Student: The target is a bacterial RNA-binding protein: MENKVTFKINGEHIELLALLKALGIAQTGGHAKMIVDSEEVTRNGITEHRRRAKCIKGDLICVGDQKIQLK

The starting nanobody, numbered sequentially along its chain, is: QVQLQESGGGLVQAGGSLRLTCALSERNYRTDGLGWFRQPPGKEREFVASLDERFREIHYTDSVKGRFTISRDNAENTLYLQMNSLKTEDTAVYYCAALAVDPYTGRPLRTYWGQGTQVTVSS

Folding the sequences together gives this model.
Amino acid sequence: MENKVTFKINGEHIELLALLKALGIAQTGGHAKMIVDSEEVTRNGITEHRRRAKCIKGDLICVGDQKIQLK
Amino acid sequence: QVQLQESGGGLVQAGGSLRLTCALSERNYRTDGLGWFRQPPGKEREFVASLDERFREIHYTDSVKGRFTISRDNAENTLYLQMNSLKTEDTAVYYCAALAVDPYTGRPLRTYWGQGTQVTVSS
Repeated sequence: MENKVTFKINGEHIELLALLKALGIAQTGGHAKMIVDSEEVTRNGITEHRRRAKCIKGDLICVGDQKIQLK
Repeated sequence: QVQLQESGGGLVQAGGSLRLTCALSERNYRTDGLGWFRQPPGKEREFVASLDERFREIHYTDSVKGRFTISRDNAENTLYLQMNSLKTEDTAVYYCAALAVDPYTGRPLRTYWGQGTQVTVSS
């Protein structure tokens, strides 16, 4: 089964930590920070090191085997 | 390996209600994140709601806020989605999902999916 989902954002951006929490990928801000700091996240194919990166519509975020298409 | 089985879908008129149920079969895994997703006809699977059991954080996509409620019965190992004030645009196959995490590192390992249950809302 394809492990890709869409996530609709409500403004011009969503912060990476907030996205991970909203999808249930991370349970707390601390857990989300650890995931990012462990280099588990790519944004458009490039490892994203910034915990508060402003992710925008059209971005493809990958965490583990989960792909998230922002809309 | 976590196995998920959805039920409770069906045909309902707009304004009506349905309650979806997801039975989780436990196998030596910790699943800290639970959620509902849906795939409308001809569209990609989209996020609906999530529940963080450990900290009881709940998130909804904006289009369902105030109408849908995610909850869990710990004794029955069951995840629910109560859907009220249904609209035709809620028509979709609904999937429950469980995120398995490494219990020592917290790294996201794998998302497990149910087979889906059809919800059809007629006008």

All structures and binding effects here are model predictions, so experiments might show something different.

The first mutant gives the binder arginine in place of Asp32, which rests against target Gln27, and leucine in place of Ser50, which hydrogen-bonds to the backbone of target Ala22. What happens?

Tutor: Predicted affinity falls sharply from the start, and no reliable pose emerges. Leucine cannot make serine's side-chain hydrogen bond, though either change could be responsible.

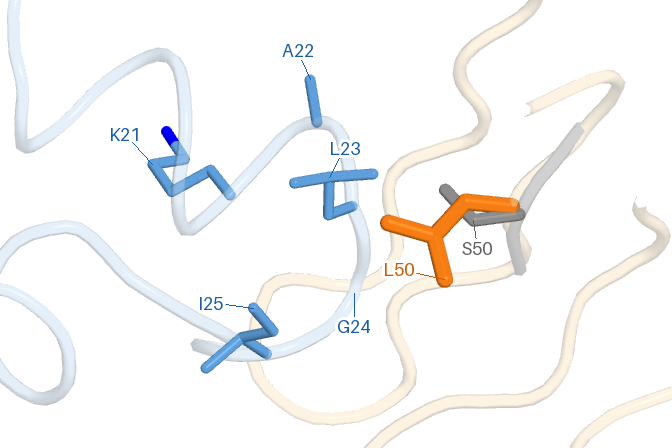
Leucine (orange) in place of Ser50 (gray), overlaid on the starting pose near target Ala22 and Leu23 (blue). Each close-up shows one of several predicted models, with close polar atoms joined by dashes; only those that persist from model to model count as bonds in the text.

Student: Next the binder gets tyrosine in place of His59, leucine in place of Arg107, and serine in place of both Pro108 and Leu109. The first three touch target Ala22, Glu40, and Ile35 with Val63, respectively; Leu109 has no steady partner.

Tutor: This mutant is far inferior by the score. Its contacts are uncertain, but leucine cannot keep arginine's salt bridge to target Glu40.

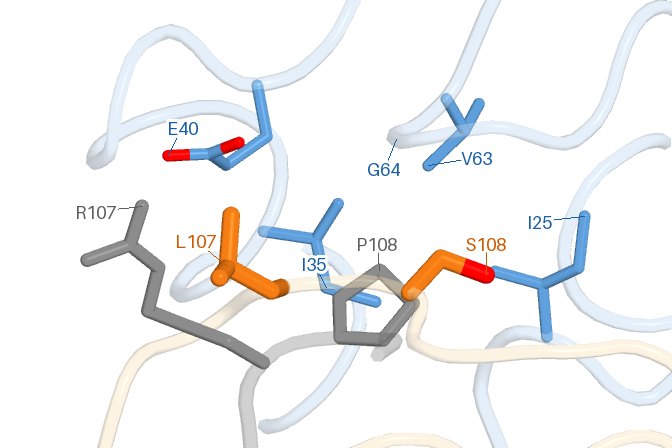
Serine in place of Pro108 and leucine in place of Arg107, near target Ile35, Glu40 and Val63.

Student: What about tyrosine in place of Arg107, the partner of target Glu40, with arginine in place of Leu109?

Tutor: The pair is expected to reduce affinity greatly. There is no dependable structure, but a positive charge two positions along apparently does not compensate.

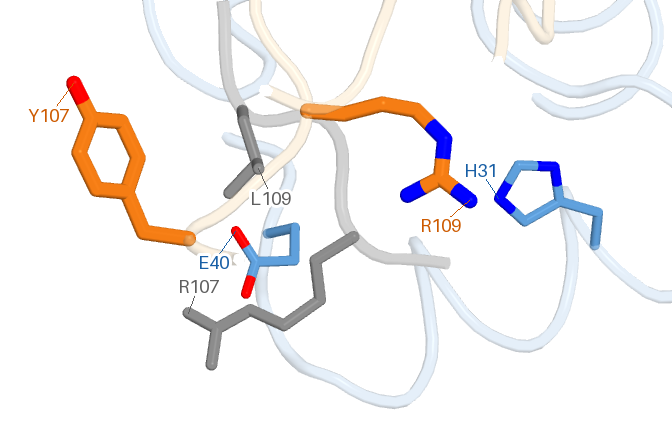
Tyrosine in place of Arg107 and arginine in place of Leu109, overlaid near target His31 and Glu40.

Student: And alanine in place of Phe55, which lies against target Thr28, plus valine in place of Thr105, which grazes target Met34?

Tutor: Predicted affinity falls. Alanine may be too short to reach the target, though the pose is unresolved.

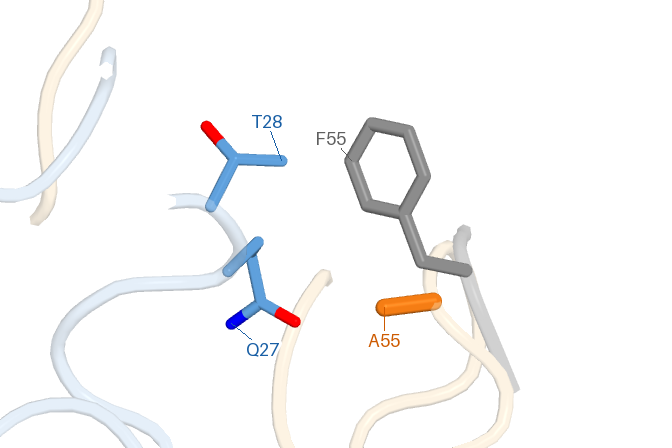
Alanine in place of Phe55, beside target Gln27 and Thr28.

Student: Now take aspartate in place of Gly33, tryptophan in place of Ser50, asparagine in place of Gly106 and histidine in place of Arg107. Binder Gly33 skims target Gly24 and Gln27; the others bond to target Ala22, His31 and Glu40, respectively.

Tutor: Predicted affinity falls steeply, with no clear pose. Enlarging three small residues could crowd the interface, and mostly neutral histidine is a poor salt-bridge partner.

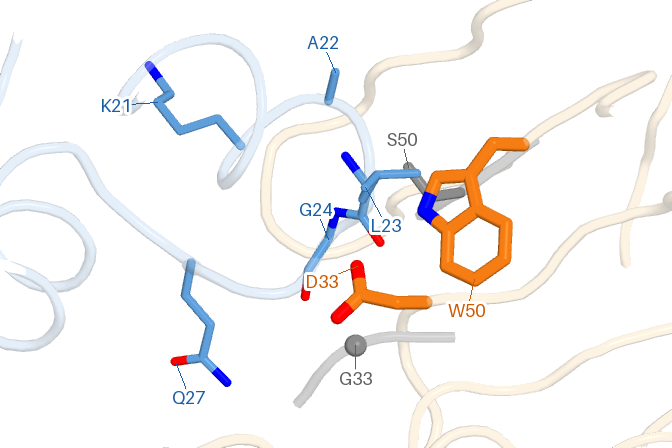
Tryptophan in place of Ser50 and aspartate in place of Gly33, near target Ala22, Gly24 and Gln27.

Student: How does isoleucine fare in place of both Thr31, which has no stable contact, and Pro108, which sits against target Ile35 and Val63?

Tutor: It is inferior by the score. The new contacts are unknown, but isoleucine is also nonpolar, so proline's shape or rigidity may matter.

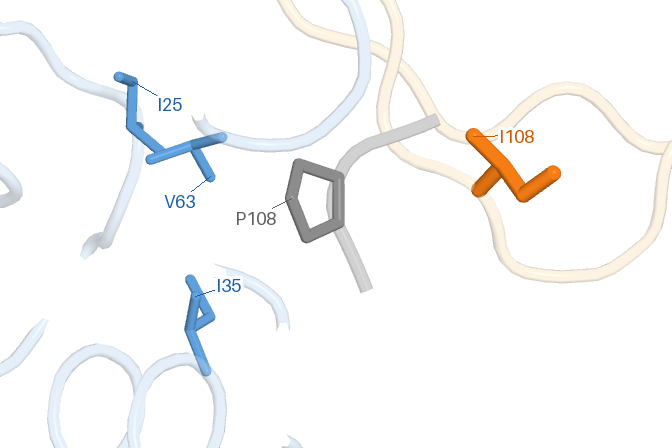
Isoleucine in place of Pro108, overlaid near target Ile25, Ile35 and Val63.

Student: Consider aspartate in place of Gly33, arginine in place of Glu57, leucine in place of Pro108 and valine in place of Thr111. Binder Glu57 forms a salt bridge with target Lys21, and binder Thr111 hydrogen-bonds to target Gln66.

Tutor: Together they are expected to reduce affinity greatly. Arginine might repel target Lys21, but four changes and an uncertain pose leave the cause open.

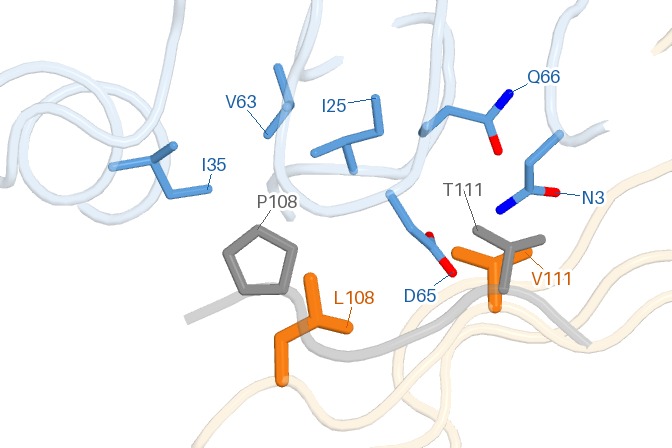
Leucine in place of Pro108 and valine in place of Thr111, overlaid near target Ile35, Val63 and Gln66.

Student: What if isoleucine in place of Thr31 comes with tryptophan in place of Phe55, the neighbor of target Thr28?

Tutor: Predicted affinity falls. The larger ring may fit poorly, or the isoleucine may cost something in both mutants carrying it; no trustworthy pose settles this.

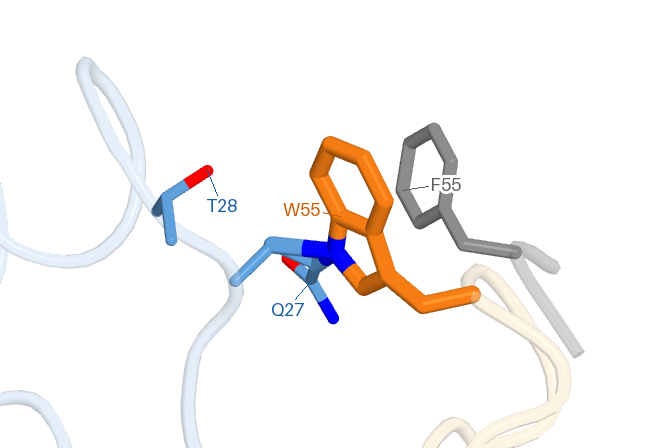
Tryptophan in place of Phe55, beside target Gln27 and Thr28.

Student: And serine in place of Phe55 with tryptophan in place of Pro108, at the contacts with target Thr28, Ile35 and Val63?

Tutor: That is inferior by the score, so the start remains the running best. The geometry is unclear, but tryptophan may be too bulky for proline's site.

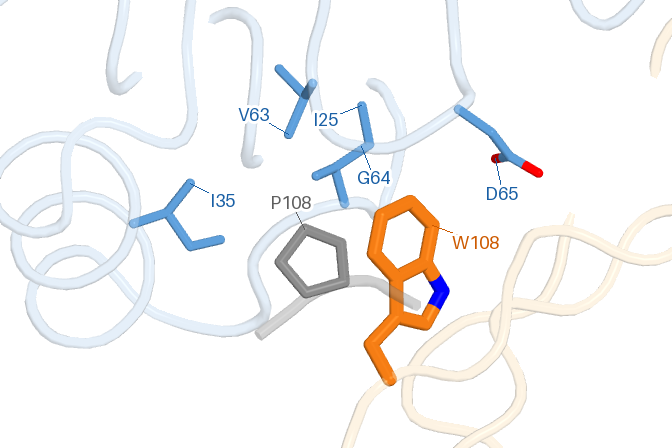
Tryptophan in place of Pro108, overlaid near target Ile25, Ile35 and Val63.

Student: Next come asparagine in place of Asp32 and methionine in place of Phe55, which touch target Gln27 and Thr28, respectively.

Tutor: Predicted affinity rises, making this the running best. Binder Asn32 stays against target Gln27 and adds a hydrogen bond to it, while Met55 only brushes that residue. Elsewhere, binder Glu44 gains a salt bridge with target Lys4. An amide can both donate and accept hydrogen bonds, which may suit glutamine, though neither change is tested alone.

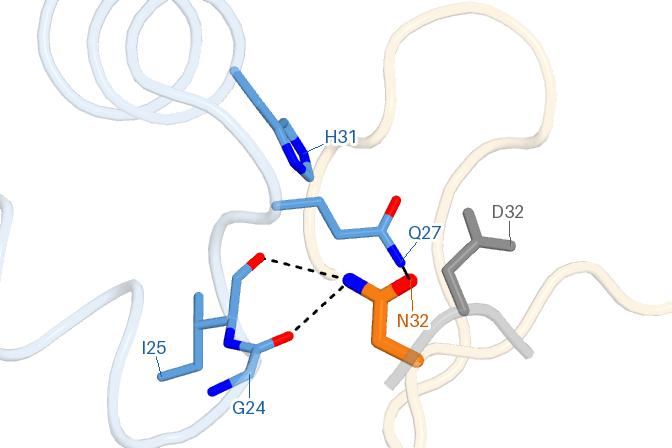
Asparagine in place of Asp32, near target Gln27 and His31.

Student: From there, what about glutamate in place of Asn32, bonded to target Gln27, and lysine in place of Leu109, now grazing target Asp65?

Tutor: The mutant is far inferior by the score and cannot be placed reliably. Glutamate lacks asparagine's hydrogen-bond donor, but the lysine could matter as much.

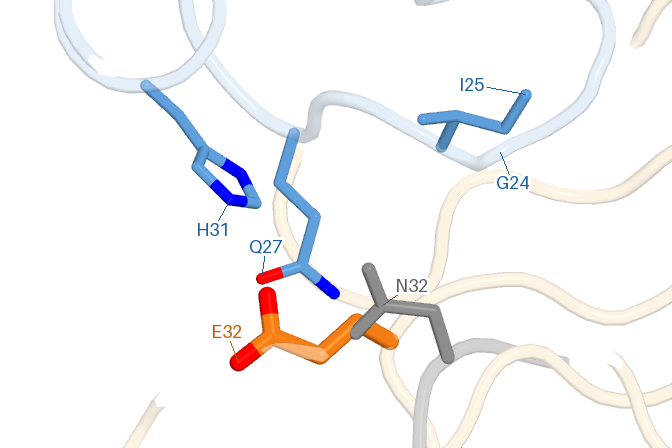
Glutamate in place of Asn32, overlaid near target Gln27 and His31.

Student: Then tryptophan in place of Met55, lightly touching target Gln27, and aspartate in place of Thr111, now hydrogen-bonded to target Asp65 and Gln66?

Tutor: Predicted affinity falls a long way. Repulsion from target Asp65 is plausible, although no firm pose supports it.

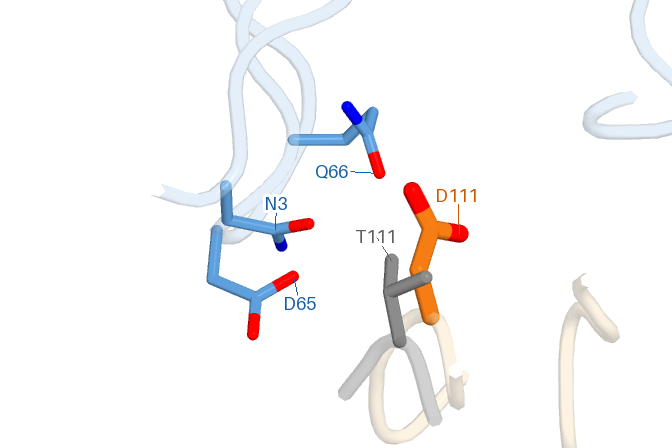
Aspartate in place of Thr111, overlaid near target Asp65 and Gln66.

Student: Another mutant has histidine in place of Asn32, serine in place of Asp52, tryptophan in place of Leu99 and isoleucine in place of Thr111. Binder Asp52 just reaches target Gln27, and binder Leu99 leans on target Ile25.

Tutor: This set is expected to enhance affinity and becomes the running best. Binder Trp99 hydrogen-bonds to the backbone of target Leu23 and lies against target Ile25 and Gln66. Binder Ser52 bonds to the backbone of target Gln27, which His32 only grazes, and binder Ile111 rests on target Gln66.

The hydrogen bonds from binder positions 32 and 111 disappear, as do binder Glu44's salt bridge to target Lys71 and binder Trp113's hydrogen bond to target Asn3. The added packing and bonds to the target backbone may outweigh these losses, but no single change can take the credit.

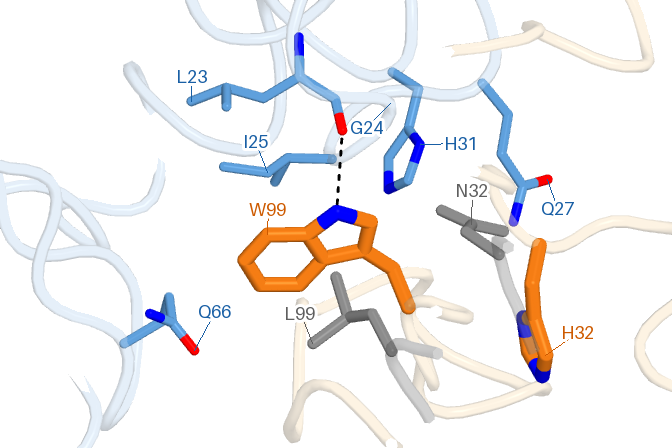
Histidine in place of Asn32 and tryptophan in place of Leu99, near target Leu23, Ile25, Gln27 and Gln66.

Student: What of glycine in place of both Thr31 and Pro108, glutamine in place of Gly33 and lysine in place of Arg110? Only Pro108 has substantial contact, with target Ile35 and Val63.

Tutor: Predicted affinity falls sharply, leaving the pose in doubt. Glycine may loosen the loop and remove proline's packing, while glutamine could crowd target Gly24.

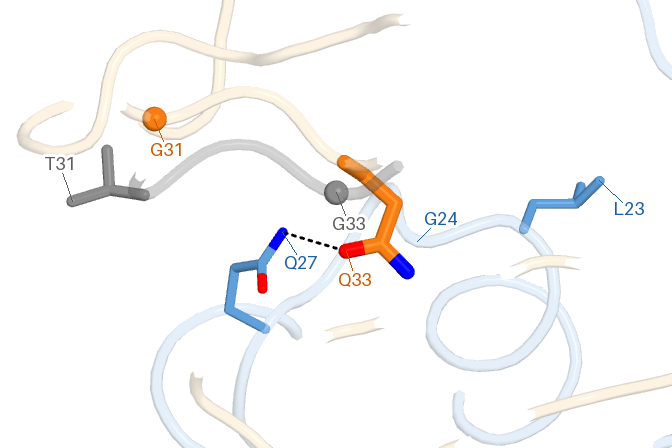
Glutamine in place of Gly33 and glycine in place of Thr31, near target Gly24 and Gln27.

Student: And serine in place of Thr31, still without a steady partner, plus lysine in place of Arg107, paired with target Glu40?

Tutor: It is superior by the score, and both changes carry forward. Binder Lys107 keeps the salt bridge, Ser31 brushes target Gln27, and binder Leu109 gains a backbone-to-backbone hydrogen bond with target Asp65. Perhaps the loop settles better while retaining its charge, though either change could contribute.

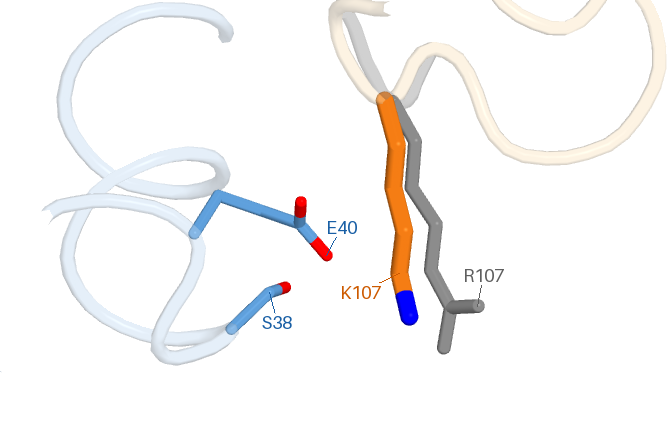
Lysine in place of Arg107, near target Ser38 and Glu40.

Student: Suppose lysine goes in place of Ser50, Arg54 and Leu109, and isoleucine in place of Lys107. Binder Arg54 skims target Gln27 and Thr28; the others bond to target Ala22, Asp65 and Glu40, respectively.

Tutor: That is expected to reduce affinity greatly. No convincing pose results, but losing the salt bridge and crowding serine's site are plausible causes.

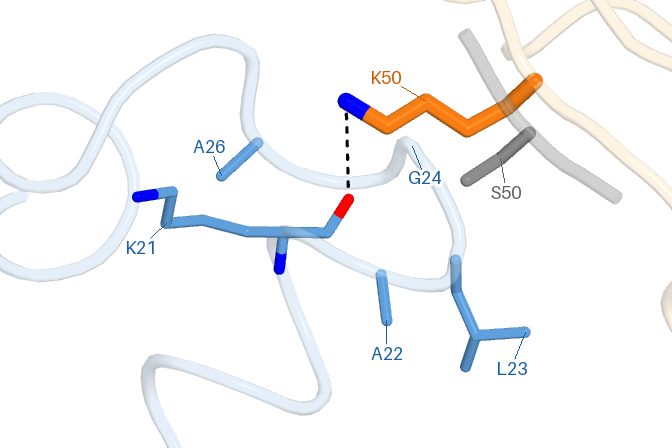
Lysine in place of Ser50, near target Lys21, Ala22 and Leu23.

Student: Which design is best overall?

Tutor: The one carrying Ser31, His32, Ser52, Met55, Trp99, Lys107 and Ile111. It is far superior to the start by the score, with a confidently predicted interface: QVQLQESGGGLVQAGGSLRLTCALSERNYRSHGLGWFRQPPGKEREFVASLSERMREIHYTDSVKGRFTISRDNAENTLYLQMNSLKTEDTAVYYCAAWAVDPYTGKPLRIYWGQGTQVTVSS

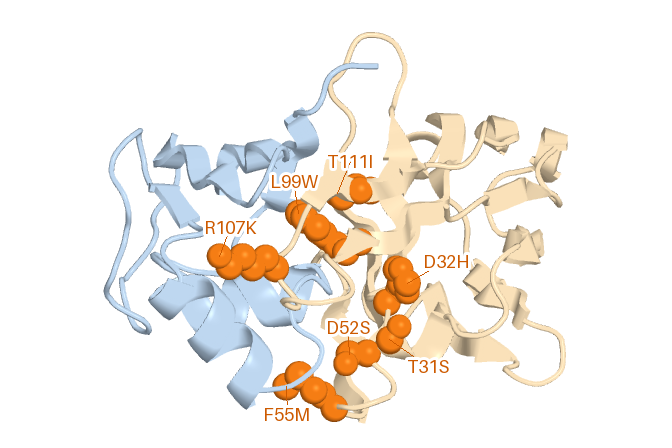
The final complex, with the target pale blue, the binder pale orange and side chains that differ from the start as orange spheres.

Student: So what does this target want from a binder?

Tutor: The predictions favor nonpolar packing combined with backbone hydrogen bonds. In the binder's CDR3 loop, that means a large aromatic donor at 99 by target Leu23 and Ile25, proline at 108 against target Ile25, Ile35 and Val63, and a positive charge at 107 for target Glu40. Binder Gly106 and Leu109 add backbone bonds, and Ile111 meets target Gln66.

In CDR2, they favor small, polar Ser50 for target Ala22, acidic Glu57 for target Lys21, and flexible Met55, which ends up against target Lys21, Gln27 and Thr28. The framework contributes too, though it is never varied: binder Phe37, Arg45, Phe47 and Trp113 cover the target strand from Val5 to Phe7, and binder Glu44 finally pairs with both target Lys4 and Lys71.

The predictions disfavor enlarging binder Gly33 or Ser50, long charged side chains at 32, removing the charge at 107, and replacing Pro108 or Leu109. Since every mutant combines changes, each preference remains an inference.